# Side chains at a minibinder's interface with a phage tail protein

The target is a phage tail protein from Pseudomonas.

Target sequence: MSNVLNARNPYWSSQARATIELMVVFEGLEETHGELPFTASPHDPEPHGVELYERALAGEFGPVQDTPIELVRVQVMCARGDRSAAATARIDELVNQYEELQDAVSLDMATDDQRKALPAVRAEIDAYRLYRVQLGQLDTKPGYPLDFEWPTPPANPFVYEPPEPEAPAQDVSDDDQQST

Starting binder sequence: RRIYIAIRENPDDGRYEVFIVDGDREESLTLTADELRRFLERLLRHAEARRPFQDPEDGYRYFVIEI

Structure prediction before any mutation:
């Protein structure tokens, strides 16, 4: 069992408020380690970690402060990077699909379904490119980085339901309806 | 003055994504392991660094550098 001799400066690790960062002096470690940064979690596998979280949340070490604005900003940059990378990966996949469809059309071997897919795939590429531009402009949004509206990614095209073996009567394929 | 840095290895190519906030300045870098080591060596020569912490959800390690 590790006893906390001192703890100070608690703050939320992120705006999700799942864990608390604080500086801790542990009994038996004060001379060799002094003050140590510690992440207190309600899900810590060690009981003393859970206990420290509960004590911090209860205000024993002062009120838990908001996540520092610069830390929030760097966390937003990380999340933006991940969303932009995911958009790029989807764009690359869609561009490859577009090229395959274009090849079939160019060789005069495209099915009716393949010909209909071209404008839908193109629209989805354009939507993801717009989304990625919007991700690059987060710092222009009101409330950035603390409280702002994230751009919405385009709808997932894999919601497509496969047709039945016999071609049922389907009147309309609206290419714009596949984009968001 | 505090500088906040987030670092995560990209497992696909072994490069590191590095995000830096210094006051109002934002910077992003993609570095090889050697470039990251040199970057950190230069930075720590001029500053006190607190031990990093890791967010379990995003996989980034966050560094706070005191100057």
């Amino acid at each position: 069992m590790s006893n906390v001799l001192n703890a100070r400066n608690p703050y939320w690790s992120s705006q999700a408020r799942a864990t608390i960062e604080l500086m801790v002096v542990f009994e038996g470690l004060e001379e060799t380690h002094g003050e140590l940064p510690f992440t207190a979690s309600p899900h810590d596998p060690e009981p003393h970690g859970v206990e420290l979280y509960e004590r911090a949340l209860a205000g024993e070490f002062g009120p838990v402060q908001d996540t520092p604005i610069e830390l929030v900003r760097v966390q937003v940059m990380c999340a933006r990077g991940d969303r932009s990378a995911a958009a790029t990966a989807r764009i690359d996949e869609l561009v490859n699909q577009y090229e395959e469809l274009q090849d079939a059309v160019s060789l005069d071997m495209a099915t009716d379904d393949q010909r209909k897919a071209l404008p839908a795939v193109r629209a989805e590429i354009d939507a993801y490119r717009l989304y990625r531009v919007q991700l690059g402009q987060l710092d222009t949004k009101p409330g950035y980085p603390l409280d702002f509206e994230w751009p919405t990614p385009p709808a997932n095209p894999f919601v497509y339901e496969p047709p039945e073996p016999e071609a049922p009567a389907q009147d309309v394929s609206d290419d714009d309806q596949q984009s968001t | 003055r505090r500088i906040y840095i987030a670092i995560r290895e990209n497992p696909d190519d072994g490069r590191y994504e590095v995000f830096i906030v210094d006051g109002d300045r934002e910077e992003s870098l993609t570095l090889t392991a050697d470039e990251l080591r040199r970057f950190l060596e230069r930075l720590l020569r001029h500053a006190e660094a607190r031990r990093p912490f890791q967010d379990p959800e995003d996989g980034y390690r966050y560094f706070v550098i005191e100057i």

All structures and outcomes here are computed, not measured in an assay.

## The binder's strand face

Problem: Is the Ala49Ile variant predicted to bind more poorly than its parent, the starting design?

Solution: No, it is predicted to bind about equally, and the parent stays. Neither side chain makes a lasting target contact from this spot on strand 4, which probably explains why the extra bulk matters little.

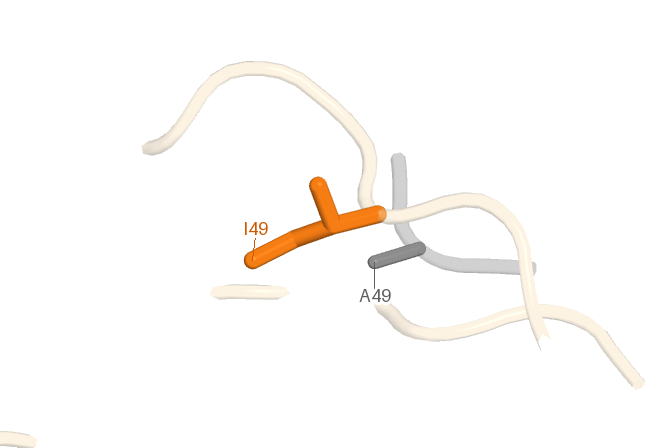
Ala49Ile, with no target residue near enough to draw; close-ups show old side chains in gray, new ones in orange and target residues in blue. Throughout, dashed lines are the polar contacts of just the one model drawn; the text goes by what most predictions agree on, which may be fewer bonds.

Problem: In what direction, if any, would Tyr4His + Arg8Gln + Phe19Trp + Phe53Tyr move predicted binding?

Solution: Sharply downward, and the variant cannot be placed reliably. In the parent, the three aromatic residues rest against target Glu21, Glu70, Leu71, Met77 and Cys78, while binder Arg8 forms a salt bridge with target Asp82. No single change can be blamed.

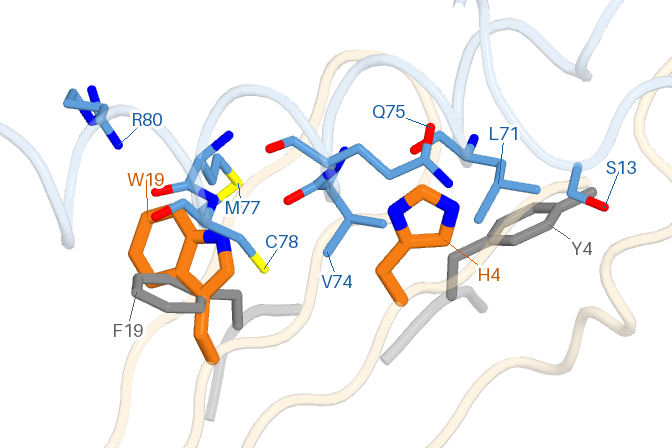
Phe19Trp and Tyr4His laid onto the parent's pose, with target Leu71, Val74, Met77 and Cys78.

Problem: Is the predicted effect of Ala49Ile + Arg51Ala on affinity enhancing, neutral or detrimental?

Solution: Enhancing, and this variant becomes the parent. Binder Arg51 lies against target Pro37, whereas Ala51 only grazes Pro37 and Tyr11, and binder Pro52 now settles on Pro37. Since Ala49Ile alone is neutral, removing the long, charged arginine is the likelier cause, perhaps by letting the two prolines meet.

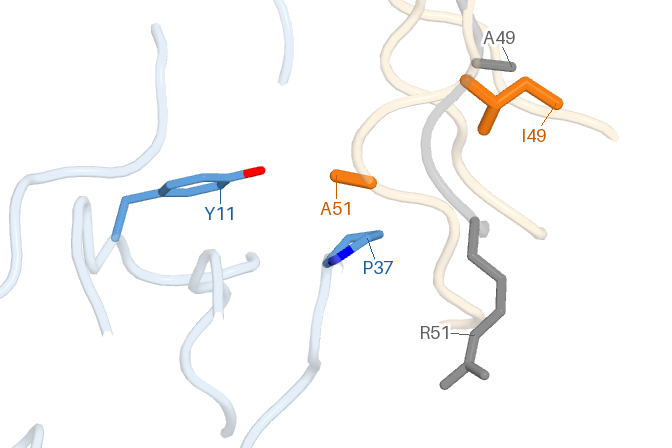
Arg51Ala and Ala49Ile near target Tyr11 and Pro37, with the old binder laid onto the new pose.

## Around target Arg73

Problem: Is Glu26Tyr + Ala51Leu expected to make a poorer binder?

Solution: Yes, predicted binding is weaker. Binder Glu26, on strand 3, forms a salt bridge with target Arg73 and a hydrogen bond with Tyr144; tyrosine keeps only the contact with target Met77. Binder Leu51 merely brushes target Pro37. Losing the charge is a plausible cause, though it is not isolated.

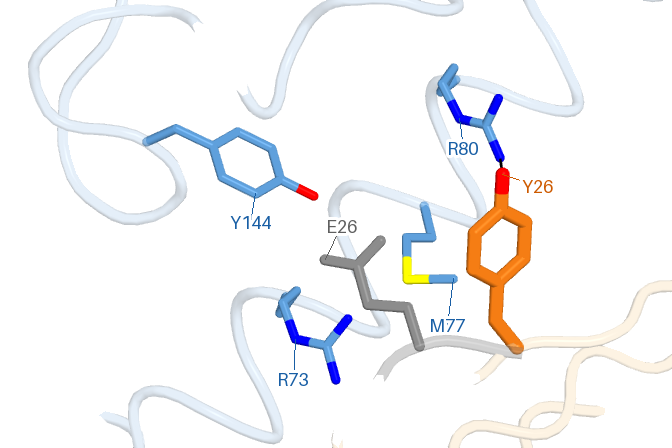
Glu26Tyr with target Arg73, Met77, Arg80 and Tyr144.

Problem: Which way, if at all, does Val21His shift modelled binding?

Solution: Far downward. Binder Val21, on strand 2, nestles against Glu70, Arg73 and Val74 of the target helix. With histidine, no dependable pose emerges, suggesting that a larger, polar ring does not fit this space.

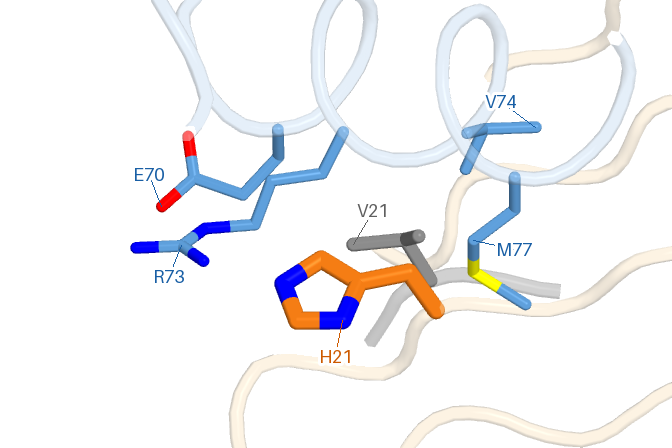
Val21His with target Glu70, Arg73, Val74 and Met77.

Problem: How would you classify the effect of Asp24Glu + Glu26Tyr + Ala51Phe + Phe53Leu on computed affinity?

Solution: Strongly detrimental, leaving the binder's placement uncertain. The variant gives up both Glu26's charge and the Phe53 ring that covers target Ser13, Glu21 and Leu71. Either loss could matter, as could the added bulk at binder positions 24 and 51.

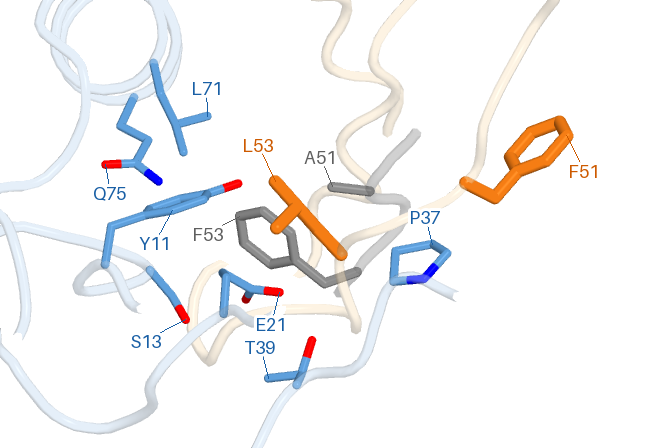
Phe53Leu and Ala51Phe with target Tyr11, Ser13, Glu21, Pro37 and Leu71.

## Aromatic residues along the target helix

Problem: Is Tyr4Phe + Arg50Asn predicted to bind less well than the parent?

Solution: Yes, it is a poorer binder in the prediction. On strand 1, Phe4 meets target Pro68, Glu70 and Leu71 just as tyrosine does, and binder position 50 has no stable contact either way. The contacts do not explain the loss.

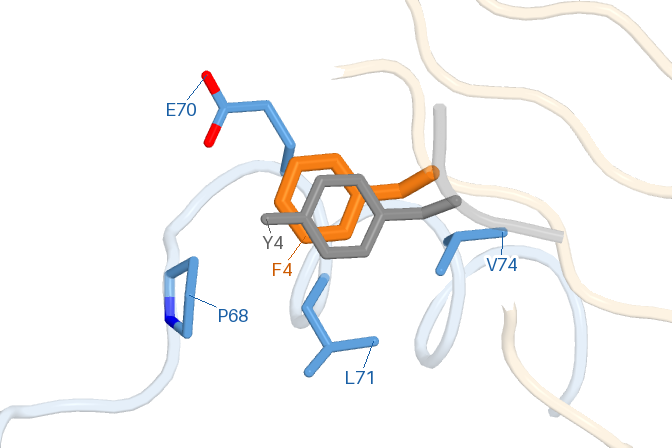
Tyr4Phe with target Pro68, Glu70, Leu71 and Val74.

Problem: Where does Phe19Lys + Ala51Leu + Phe53Ile + Tyr60Met take predicted binding?

Solution: Steeply downward, with no trustworthy pose. Three contacting rings disappear together, including binder Phe19 against target Met77 and Cys78, and binder Tyr60 against Cys78. A charged lysine probably suits that nonpolar patch poorly, but its share of the loss is unknown.

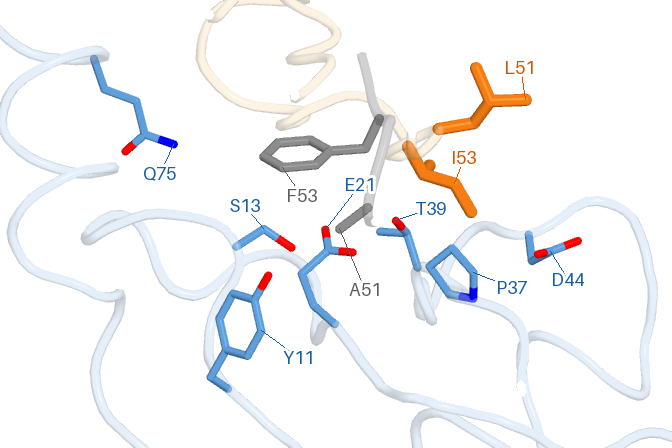
Phe53Ile and Ala51Leu with target Tyr11, Ser13, Glu21, Pro37 and Thr39.

Problem: Is Tyr62Phe enhancing, neutral or detrimental for modelled affinity?

Solution: Detrimental. Binder Tyr62, on strand 5, spans target Leu71, Val74, Gln75 and Cys78. Phenylalanine loses Leu71, so the hydroxyl may supply useful reach. A new hydrogen bond from binder Tyr60 to target Asp82 does not make up the difference.

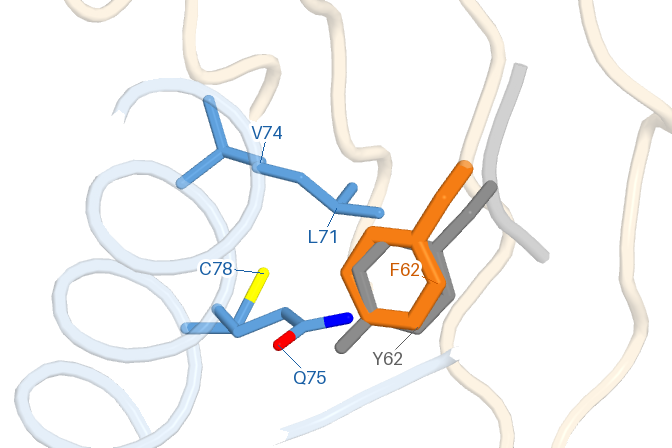
Tyr62Phe with target Leu71, Val74, Gln75 and Cys78.

Problem: Is Phe19Tyr + Asp24Glu expected to be a poorer binder than the parent?

Solution: No, it is predicted to bind better and is carried forward. Binder Tyr19, on strand 2, retains target Met77 and Cys78, while loop residue 24 still only skims target Arg73. Binder Glu26 gains a salt bridge to target Arg80, which may explain the improvement, although neither change can be credited alone.

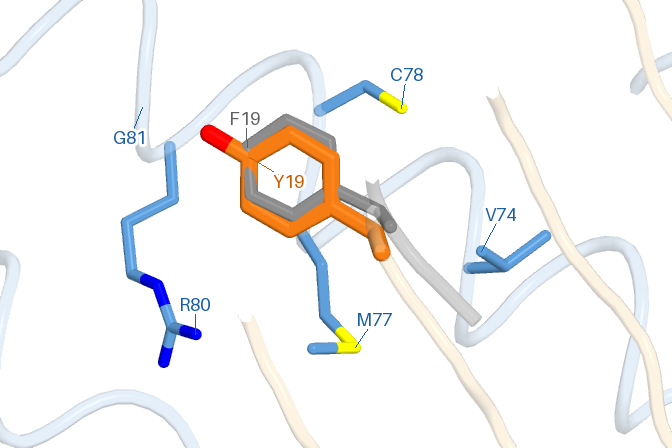
Phe19Tyr with target Val74, Met77, Cys78, Arg80 and Gly81.

## Strand 4 and the rest of the sheet

Problem: In what direction, if any, does Gln54Phe move computed binding?

Solution: Strongly upward, making this the new parent. Neither residue at this strand 4 position holds a steady target contact, so the contacts leave the gain unexplained. Phenylalanine might stabilize the strand beside binder Phe53, but that is conjecture.

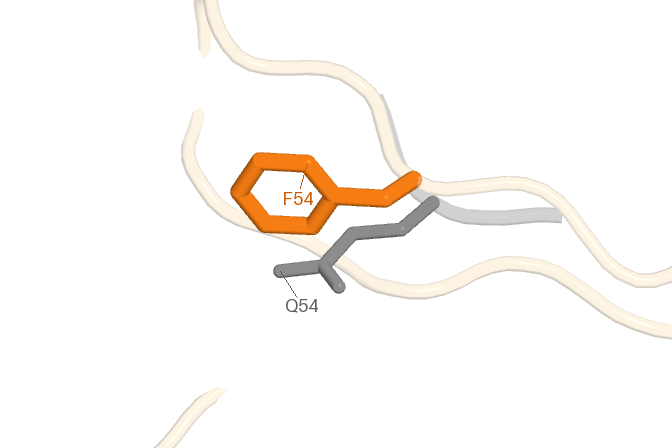
Gln54Phe, with no target residue close enough to show.

Problem: How does Tyr4Trp + Arg8Asp affect predicted affinity?

Solution: It is highly detrimental, and the binding pose becomes unclear. Tryptophan may crowd the site that binder Tyr4 occupies at target Pro68, Glu70 and Leu71. Aspartate replaces the positive partner of target Asp82 with a potentially repelling charge. These effects cannot be separated here.

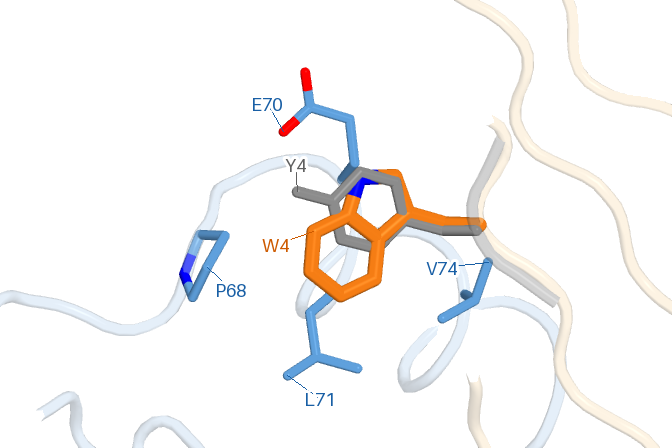
Tyr4Trp with target Pro68, Glu70, Leu71 and Val74.

Problem: Does Phe53Tyr + Tyr60Leu give a poorer modelled binder?

Solution: Yes, a much poorer one. Binder Tyr53 loses target Ser13 and Leu71 and scarcely reaches Glu21, whereas binder Leu60 keeps target Cys78. The bridge from binder Glu26 to target Arg80 also disappears. An ill-fitting hydroxyl at position 53 is plausible, but losing the ring at 60 may contribute.

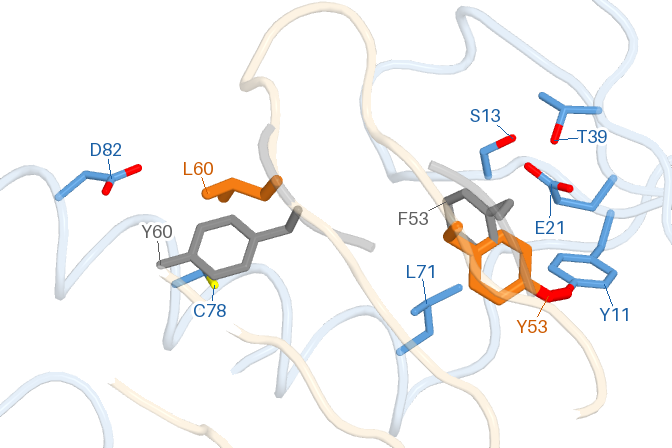
Phe53Tyr and Tyr60Leu with target Ser13, Glu21, Leu71, Cys78 and Asp82.

Problem: Which way, if any, would Val21Met + Glu27Ile send predicted binding?

Solution: A long way down. Binder Met21 keeps target Glu70 and Arg73 but loses Val74, while binder position 27 stays at the fringe of target Met77. Together with the histidine result, this suggests that position 21 needs a compact side chain.

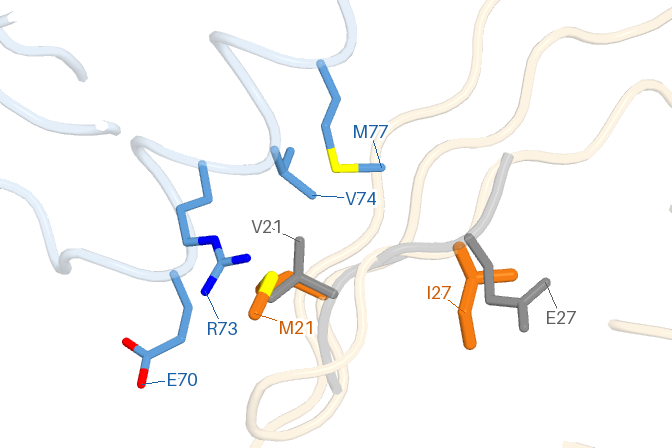
Val21Met and Glu27Ile with target Glu70, Arg73, Val74 and Met77.

Problem: Is Pro52Met + Tyr62Met enhancing, neutral or detrimental for expected affinity?

Solution: Detrimental. Binder Met52 trades proline's packing against target Pro37 for glancing contact with Pro37 and Thr39. Binder Met62 retains only target Gln75, losing Leu71, Val74 and Cys78. A flexible chain probably covers the helix less well than a ring, though both changes may count.

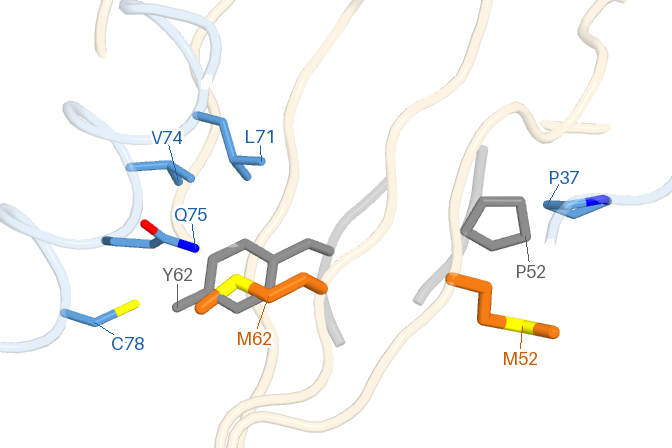
Tyr62Met and Pro52Met with target Pro37, Leu71, Val74, Gln75 and Cys78.

## The charged contacts

Problem: Is Glu24Asp + Thr30Asp + Arg37Ala + Pro52Leu predicted to weaken binding?

Solution: No, predicted binding improves, and the variant becomes the parent. The restored binder Asp24 makes a backbone hydrogen bond with target Arg73. Binder Leu52 lightly touches target Pro37 and Thr39, and binder positions 30 and 37 make no persistent contact. The hydrogen bond may help, despite binder Glu17 now approaching the like charge of target Asp82, but no change is isolated.

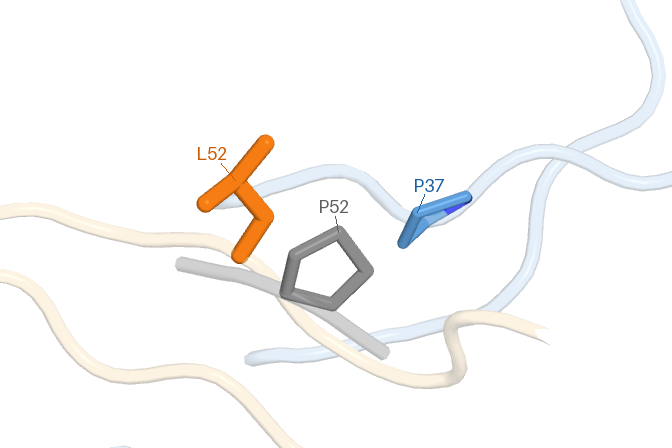
Pro52Leu beside target Pro37.

Problem: In what direction, if any, does Arg8His + Glu27Ile move modelled binding?

Solution: It stays roughly put, and the parent is kept. Binder His8 loses the salt bridge to target Asp82, but binder Tyr60 gains packing and a hydrogen bond there, possibly compensating. Binder Ile27 still only grazes target Met77. Its tolerance here points to Val21Met as the likelier problem in their earlier pairing.

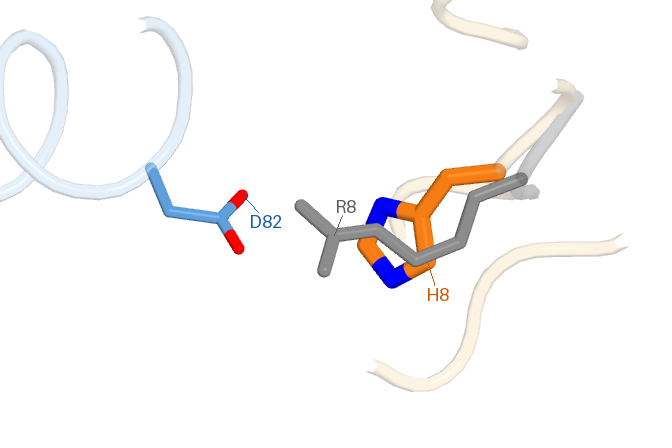
Arg8His beside target Asp82.

Problem: How would you classify the effect of Glu26Asp on predicted affinity?

Solution: Neutral, so the parent remains. The shorter acid keeps its salt bridge with target Arg73 and its packing against Arg73 and Met77. It loses target Arg80 and Tyr144, and binder Asp24 loses its backbone hydrogen bond. This suggests that the Arg73 charge pair matters most, and casts doubt on those other bonds as causes of the earlier gains.

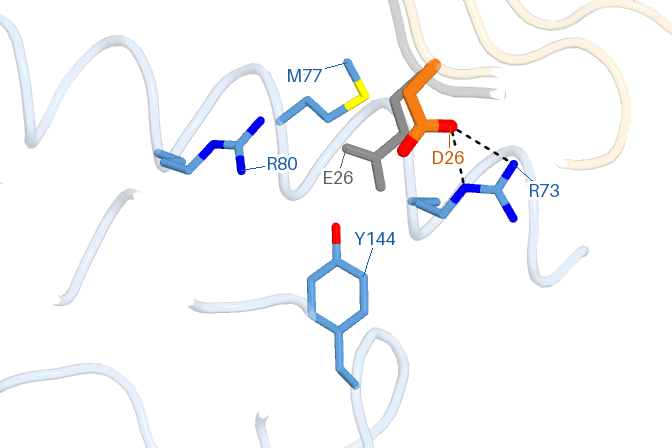
Glu26Asp with target Arg73, Met77, Arg80 and Tyr144.

## The whole interface

The best design carries Phe19Tyr + Thr30Asp + Arg37Ala + Ala49Ile + Arg51Ala + Pro52Leu + Gln54Phe. It is predicted to bind far better than the starting design, with a confidently modelled interface.

Final binder sequence: RRIYIAIRENPDDGRYEVYIVDGDREESLDLTADELARFLERLLRHAEIRALFFDPEDGYRYFVIEI

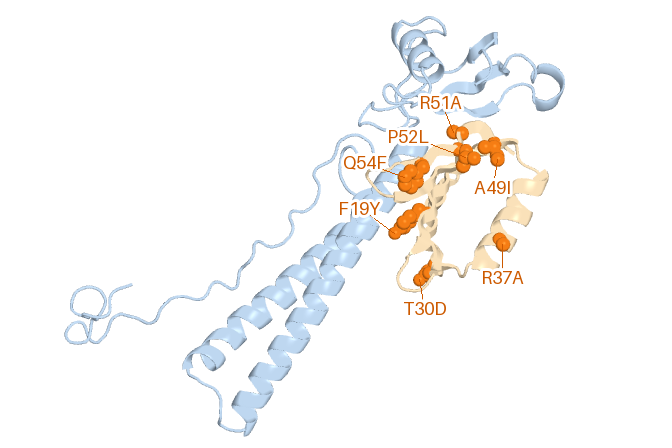
The final complex, with the target in pale blue, the binder in pale orange and side chains that differ from the start as orange spheres.

The predictions favor a binder that covers the target helix from Glu70 to Cys78 with a compact valine at position 21 and tyrosines at 4, 19, 60 and 62. They also favor Phe53 reaching target Ser13, Glu21 and Leu71, and an acid of either length at binder position 26 facing target Arg73. On strand 4, they prefer alanine to arginine at 51 and phenylalanine to glutamine at 54, although Phe54 has no steady target contact. The salt bridge from binder Arg8 appears replaceable.

The predictions argue most directly against histidine at binder position 21 and removal of the Tyr62 hydroxyl. On the less certain evidence of combined changes, they also discourage methionine at 21, tyrosine at 26 or 53, an acid at 8, and replacing several interface rings at once.